Client: The target is a DUF4259 domain-containing protein from Clostridia. Its sequence is: MGIWGLDIYDDDLAMDIKREFEEYLEQGMDENEALEEVIFNNDSLLEEVEECGTFILVLGVLLKENQITNSKIDKLLRELKNNKEYWNYVRDNSNDLYESRMDLLKELI

The starting binder is a nanobody: QLQLVESGGGLVQAGGSMRLSCAASRNVRVMIVGWHRQAPGKQRELVAKIVGDETDYADSVKGRFTISRDNTKNTVYLQMNSLKVEDTAVYYCAAFPPRKKQTYWGQGTQVTVSS

This is the structural model for those sequences.
């Protein structure tokens, strides 16, 4: 997984998730079905300090971009706010990324 | 809650052909999907796998077996040609979503190759 910009889709994992979501839409799923399928296939990421926040944030961005709601994703976003391990990890690696990701989270909640 | 159901097995004469199907209850495009087999008294072995558009085969079946996928039907196939008696086994379909840390297995289908 690579992070080479501050926009969420500059992250390789986030782009992989978006691409998977788009493939499900192309196959005929509606947006909520596609997001549920994405969660099913990637839920081990929720246990990974390095990747959990990126995964949750991209799910939130997909909700906004598609103008839909999902209570499971909303709950994950609220829990991410209080996930000290993730935020410490991001801050330790890049203060700029930390601020960008925290600003994004605030916009998604 | 991924279910895999194999079909297409049975009795076939050596030198013959047979096509196995693995129907999935969910889309498997992003998963590693493979066929494994277990002969009596032997360990289960990987026969073929498909990951995206890339395929890989055990040496013992290269050139004779072909794995393929039809994403519109959530089905993975194993085309088996030039069958030998030693190909006799229960064949299992398996799917592994790499970011879920769990392998899903079908119940298996018997392939019997008679001389």
């Amino acid at each position: 997984m690579g992070i080479w910009g501050l926009d969420i889709y500059d992250d390789d994992l986030a782009m992989d998730i978006k691409r998977e979501f788009e493939e499900y839409l192309e196959q005929g799923m509606d947006e909520n079905e596609a997001l549920e399928e994405v969660i099913f296939n990637n839920d081990s990421l929720l246990e990974e300090v390095e990747e959990c926040g990126t995964f949750i944030l991209v799910l939130g961005v997909l909700l906004k971009e598609n103008q839909i709601t999902n209570s499971k994703i909303d709950k994950l976003l609220r829990e991410l706010k209080n996930n000290k391990e993730y935020w410490n990890y991001v801050r330790d690696n890049s203060n700029d990324l930390y601020e960008s990701r925290m600003d994004l989270l605030k916009e998604l909640i | 809650q991924l279910q895999l159901v194999e079909s297409g097995g049975g009795l076939v004469q050596a030198g013959g052909s047979m096509r196995l199907s693995c129907a999935a209850s969910r889309n498997v495009r992003v998963m590693i999907v493979g066929w494994h087999r277990q002969a009596p008294g032997k360990q289960r072995e990987l026969v073929a796998k498909i990951v995206g558009d890339e395929t890989d085969y055990a040496d013992s079946v290269k050139g004779r077996f072909t794995i393929s996928r039809d994403n519109t039907k959530n089905t993975v196939y194993l085309q088996m040609n030039s069958l030998k008696v030693e190909d006799t086994a229960v064949y299992y379909c398996a799917a592994f979503p790499p970011r879920k840390k769990q392998t899903y297995w079908g119940q298996g289908t018997q392939v019997t190759v008679s001389s």

Where does it sit?

Consultant: On a mostly helical, acid-rich surface between target L13 and E48. All structures and outcomes here come from computation, not measurement. Residues are numbered sequentially along each chain, without an antibody numbering scheme.

Client: What does G52→R do in the binder's CDR2?

Consultant: Predicted affinity is much higher. Glycine has no lasting contact, whereas arginine reaches target E23 and forms a salt bridge, a natural match for an acidic surface. Binder R99 also gains packing against target L13. This becomes the best design so far.

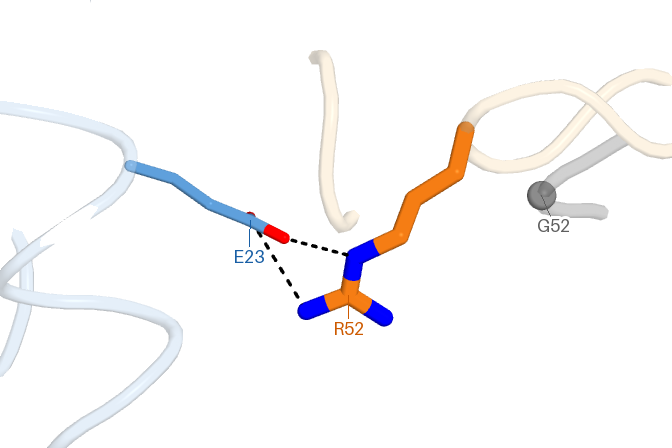
G52→R beside target E23, with the old side chain gray, the new one orange and target residues blue. Throughout, dashed lines are the polar contacts of just the one model drawn; the text goes by what most predictions agree on, which may be fewer bonds.

Client: What about adding R26→S, R99→T and K100→R?

Consultant: This mutant is predicted to bind far more weakly, with no reliable placement on the target. Beforehand, binder R26, R99 and K100 form salt bridges with target E37, D16 and D43 respectively. Removing two of those positive charges probably hurts, though the three effects cannot be separated.

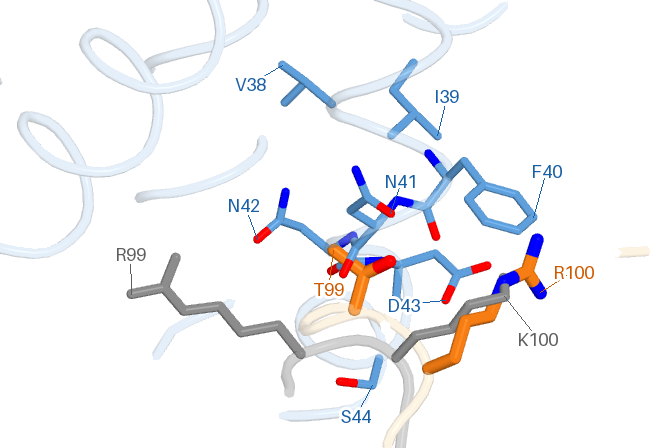
R99→T and K100→R, overlaid on the earlier pose near target F40 to S44.

Client: And R26→M, R52→K and R99→T?

Consultant: They are expected to reduce affinity sharply, and the binding geometry is uncertain. Lysine keeps the charge facing target E23, but methionine and threonine cannot replace the salt bridges to target E37 and D16.

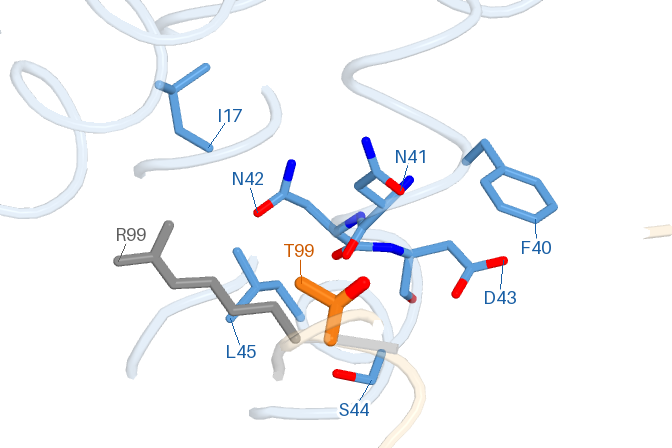
R99→T, overlaid on the earlier pose near target N42, S44 and L45.

Client: How about R26→Q, N27→M and R99→L?

Consultant: Predicted affinity is far lower, with no dependable structure of the complex. The same two arginines go, along with binder N27, which rests against target Y24 and hydrogen-bonds to target Q27. Leucine could mimic some of arginine's packing, but none of its side-chain polar bonds.

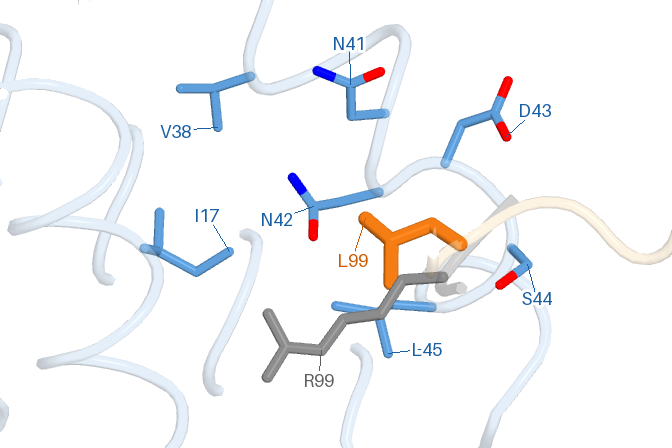
R99→L, overlaid on the earlier pose near target I17, N42 and L45.

Client: Suppose R26 stays, with N27→V, R99→L and K100→T?

Consultant: Binding is again predicted to be much weaker, and no clear pose emerges. Threonine cannot reproduce binder K100's salt bridge to target D43. These four mutants all replace R99, suggesting that it is an anchor, although none changes it alone.

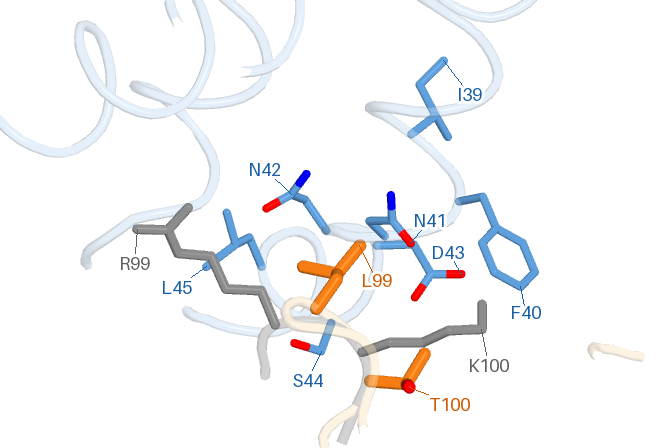
R99→L and K100→T, overlaid on the earlier pose near target F40 to L45.

Client: What happens with M31→Y, V51→Y and Q102→E?

Consultant: Predicted affinity is lower. Binder M31 only grazes target F40 and N41, while tyrosine packs against and hydrogen-bonds to N41. However, binder N27 loses its packing on target Y24, and binder K100 its backbone bond to N41, perhaps outweighing that gain. Positions 51 and 102 make no stable contact before or after.

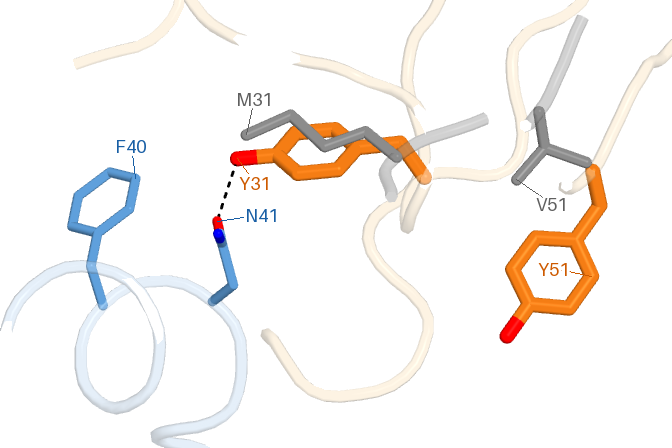
M31→Y and V51→Y, with target F40 and N41.

Client: And P97→K alone, in CDR3?

Consultant: It is expected to reduce affinity greatly. Proline merely brushes target N41, and the mutant cannot be placed with confidence, so the contacts leave this unexplained.

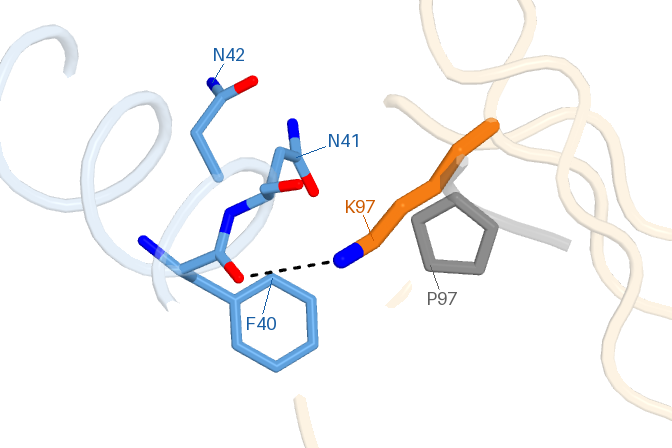
P97→K near target F40, N41 and N42.

Client: What if P97→K comes with R29→Y and I32→E in CDR1?

Consultant: That mutant is predicted to bind more tightly. Binder K97 now forms a salt bridge with target E20, lies against N41 and hydrogen-bonds to N42. Binder position 29 trades a salt bridge with target E23 for packing against target E23 and Q27, while position 32 stays off the interface.

Lysine's effect evidently depends on its context. Perhaps reducing the positive charge in CDR1 helps accommodate it, but neither companion mutation is isolated. All three join R52 in the best design so far.

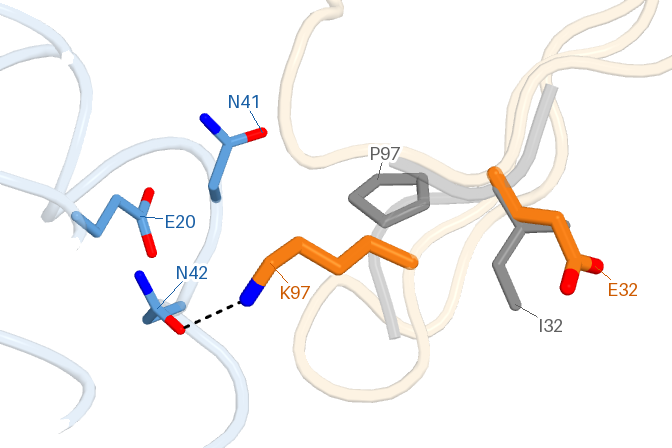
P97→K and I32→E, with target E20, N41 and N42.

Client: From there, what do V30→P, F96→Y and K97→L do?

Consultant: Predicted affinity falls steeply. Leucine still touches target N41 but loses lysine's bonds to target E20 and N42. Binder V30 packs against target E20, Y24 and N41, whereas proline keeps only Y24. Neither residue at 96 engages the target. The lost polar bonds and thinner packing may both contribute.

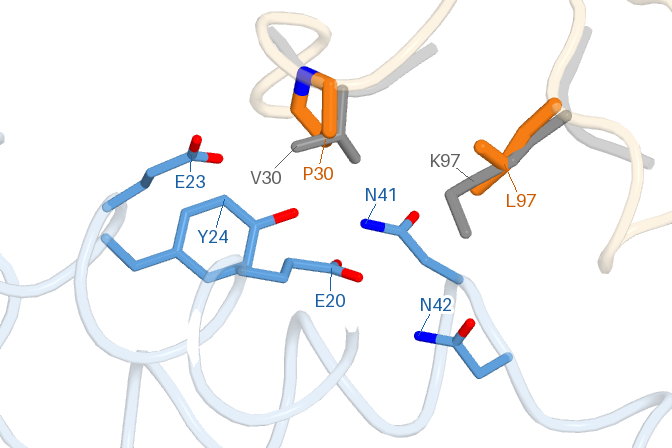
V30→P and K97→L, with target E20, Y24, N41 and N42.

Client: And K97→D by itself?

Consultant: Much weaker binding is predicted. Aspartate loses the bonds to target E20 and N42 and hardly reaches N41, while binder R99 switches its salt bridge from target D16 to E20. In this background, position 97 appears to need a long, positive side chain.

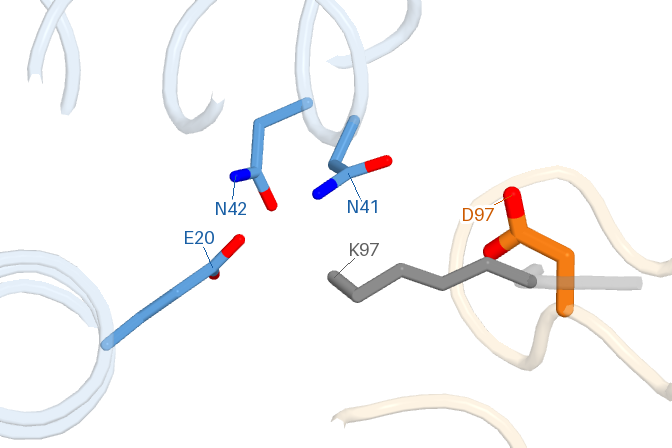
K97→D near target E20, N41 and N42.

Client: What about its neighbor, P98→Q?

Consultant: Predicted affinity is much lower. Proline only skims target S44, glutamine makes no persistent contact, and binder V30 loses its packing on target N41. These small changes do not account for so large a drop.

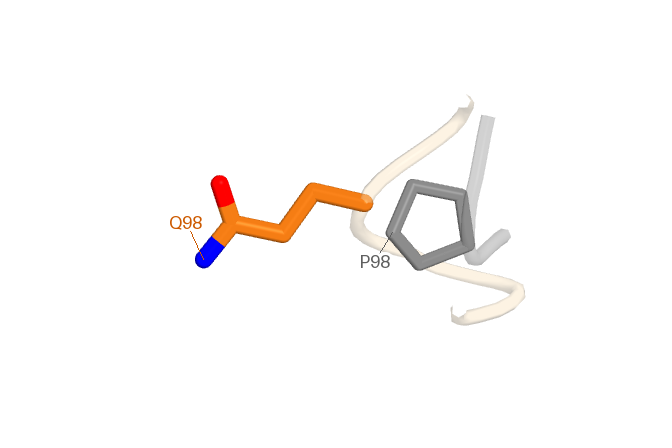
P98→Q in the binder.

Client: How do N27→T, Y29→F and V30→E fare?

Consultant: Together they are expected to reduce affinity severely, leaving no trustworthy pose. Beforehand, binder N27 nestles against target Y24, M29 and E37 and hydrogen-bonds to target Q27. Threonine may fit less well, and glutamate at 30 could be repelled by target E20.

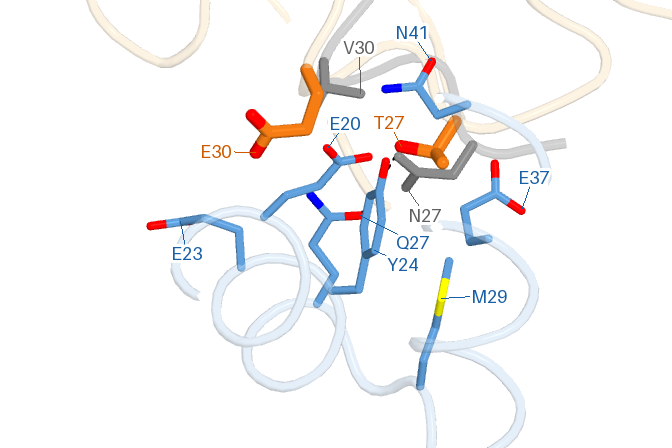
N27→T and V30→E, with target E20, Y24, Q27, M29 and E37.

Client: What does R26→K do?

Consultant: The mutant is predicted to bind far more weakly. Lysine keeps both the salt bridge to target E37 and the packing on target F40. Binder Y29 loses contact with target E23, while binder K97 and K100 gain contacts with target N41. That offers no clear explanation, but preserving charge is evidently not enough here.

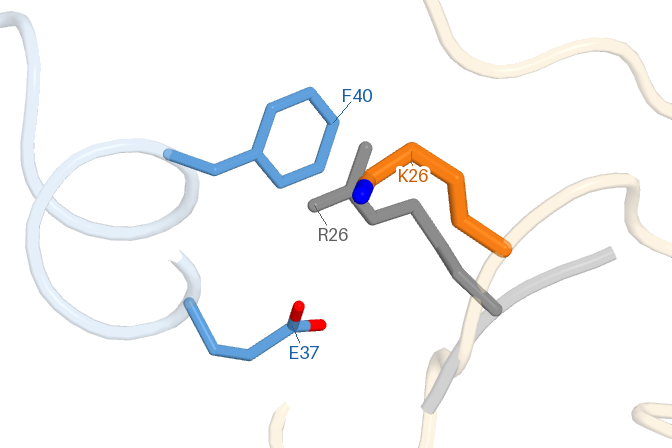
R26→K beside target E37 and F40.

Client: And V30→N, K97→S and Y104→M?

Consultant: Predicted affinity is far lower, and the mutant has no well-defined pose. Serine cannot replace lysine's salt bridge to target E20, and asparagine makes a packing position polar. Binder Y104 had only a glancing contact with target F40. No single mutation can be blamed.

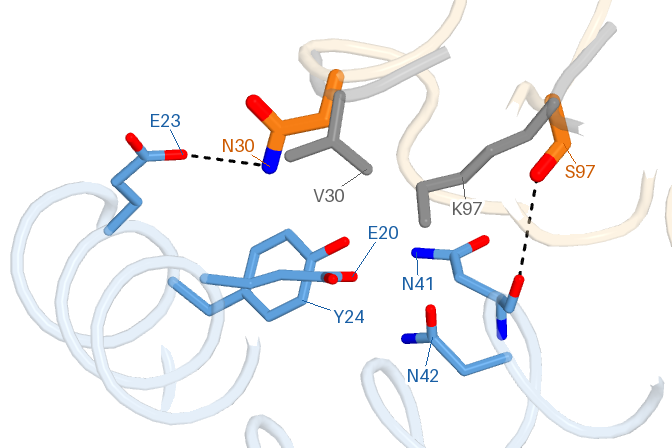
V30→N and K97→S, with target E20, Y24, N41 and N42.

Client: What about M31→W, P98→D and Q102→K?

Consultant: These are expected to enhance affinity. Where methionine scarcely meets target N41, tryptophan packs against target F40 and N41 and hydrogen-bonds to the latter. Binder D98 only skims target S44, as proline did, and position 102 remains out of contact. Some contacts go, including binder V30's with target Y24 and N41.

Tryptophan's broad ring is a plausible source of the gain, though it is not tested alone. All three mutations carry forward into the best design so far.

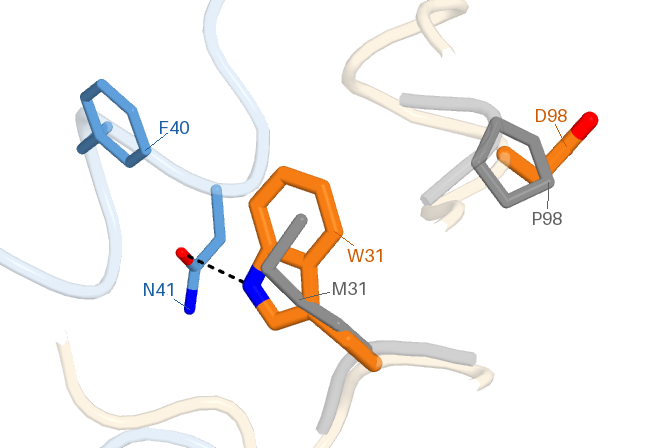
M31→W and P98→D, with target F40 and N41.

Client: On that design, what does Y29→T do?

Consultant: It lowers predicted affinity greatly. Threonine gains a hydrogen bond to target Q27 but gives up tyrosine's packing against target E23, which suggests that covering E23 matters more than the new bond.

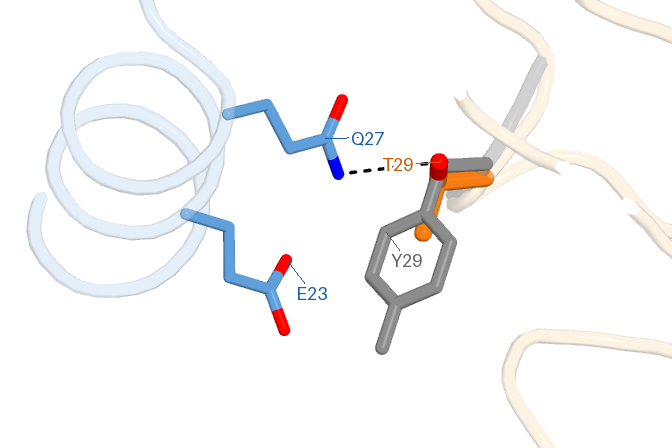
Y29→T beside target E23 and Q27.

Client: And Y29→P, R52→K and Y104→T?

Consultant: Far weaker binding is predicted, with no convincing placement. Binder Y29 and R52 both lie against target E23, with R52 also forming a salt bridge, so changing both may undo that patch. Binder Y104 only brushes target F40, but its replacement could also contribute.

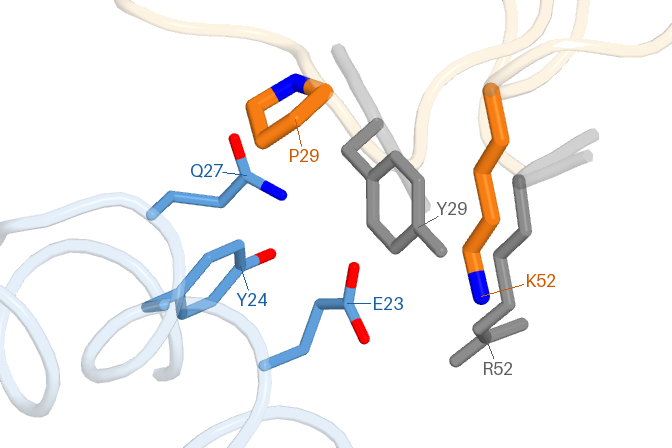
Y29→P and R52→K, with target E23, Y24 and Q27.

Client: Which design is best overall?

Consultant: The one carrying R29→Y, M31→W, I32→E, G52→R, P97→K, P98→D and Q102→K. Its interface is confidently modelled, and its predicted affinity is much higher than the starting design's: QLQLVESGGGLVQAGGSMRLSCAASRNVYVWEVGWHRQAPGKQRELVAKIVRDETDYADSVKGRFTISRDNTKNTVYLQMNSLKVEDTAVYYCAAFKDRKKKTYWGQGTQVTVSS

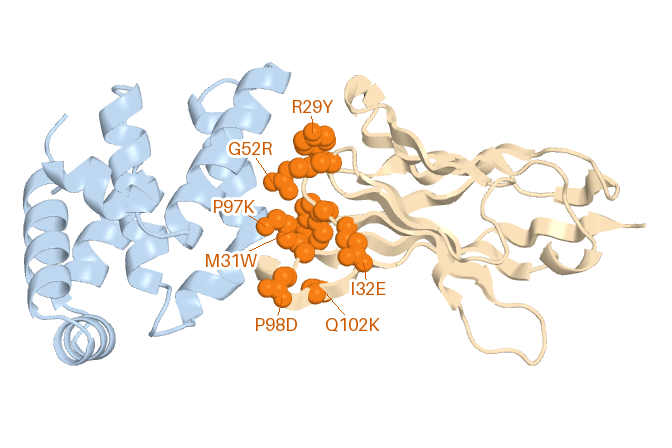
The final complex, with the target pale blue, the binder pale orange and side chains that differ from the start as orange spheres.

Client: So what does this target want from a binder?

Consultant: The predictions favor long, positive side chains matched to particular acids: binder R26 with target E37, R52 with E23, K97 with E20, R99 with D16, K100 with D43 and K101 with E48. Single mutations support arginine at 26 and 52, whereas lysine at 97 is favored only alongside binder Y29 and E32.

Among those charges, they favor close packing from CDR1: aromatic Y29 on target E23, W31 on target F40 and N41, compact V30 on target E20, and polar N27 bonded to target Q27.

They argue against an acid at binder position 97, threonine at 29, glutamine at 98 and combinations that remove R99 or V30. Even lysine for arginine at 26 is disfavored, so side-chain shape appears to matter along with charge.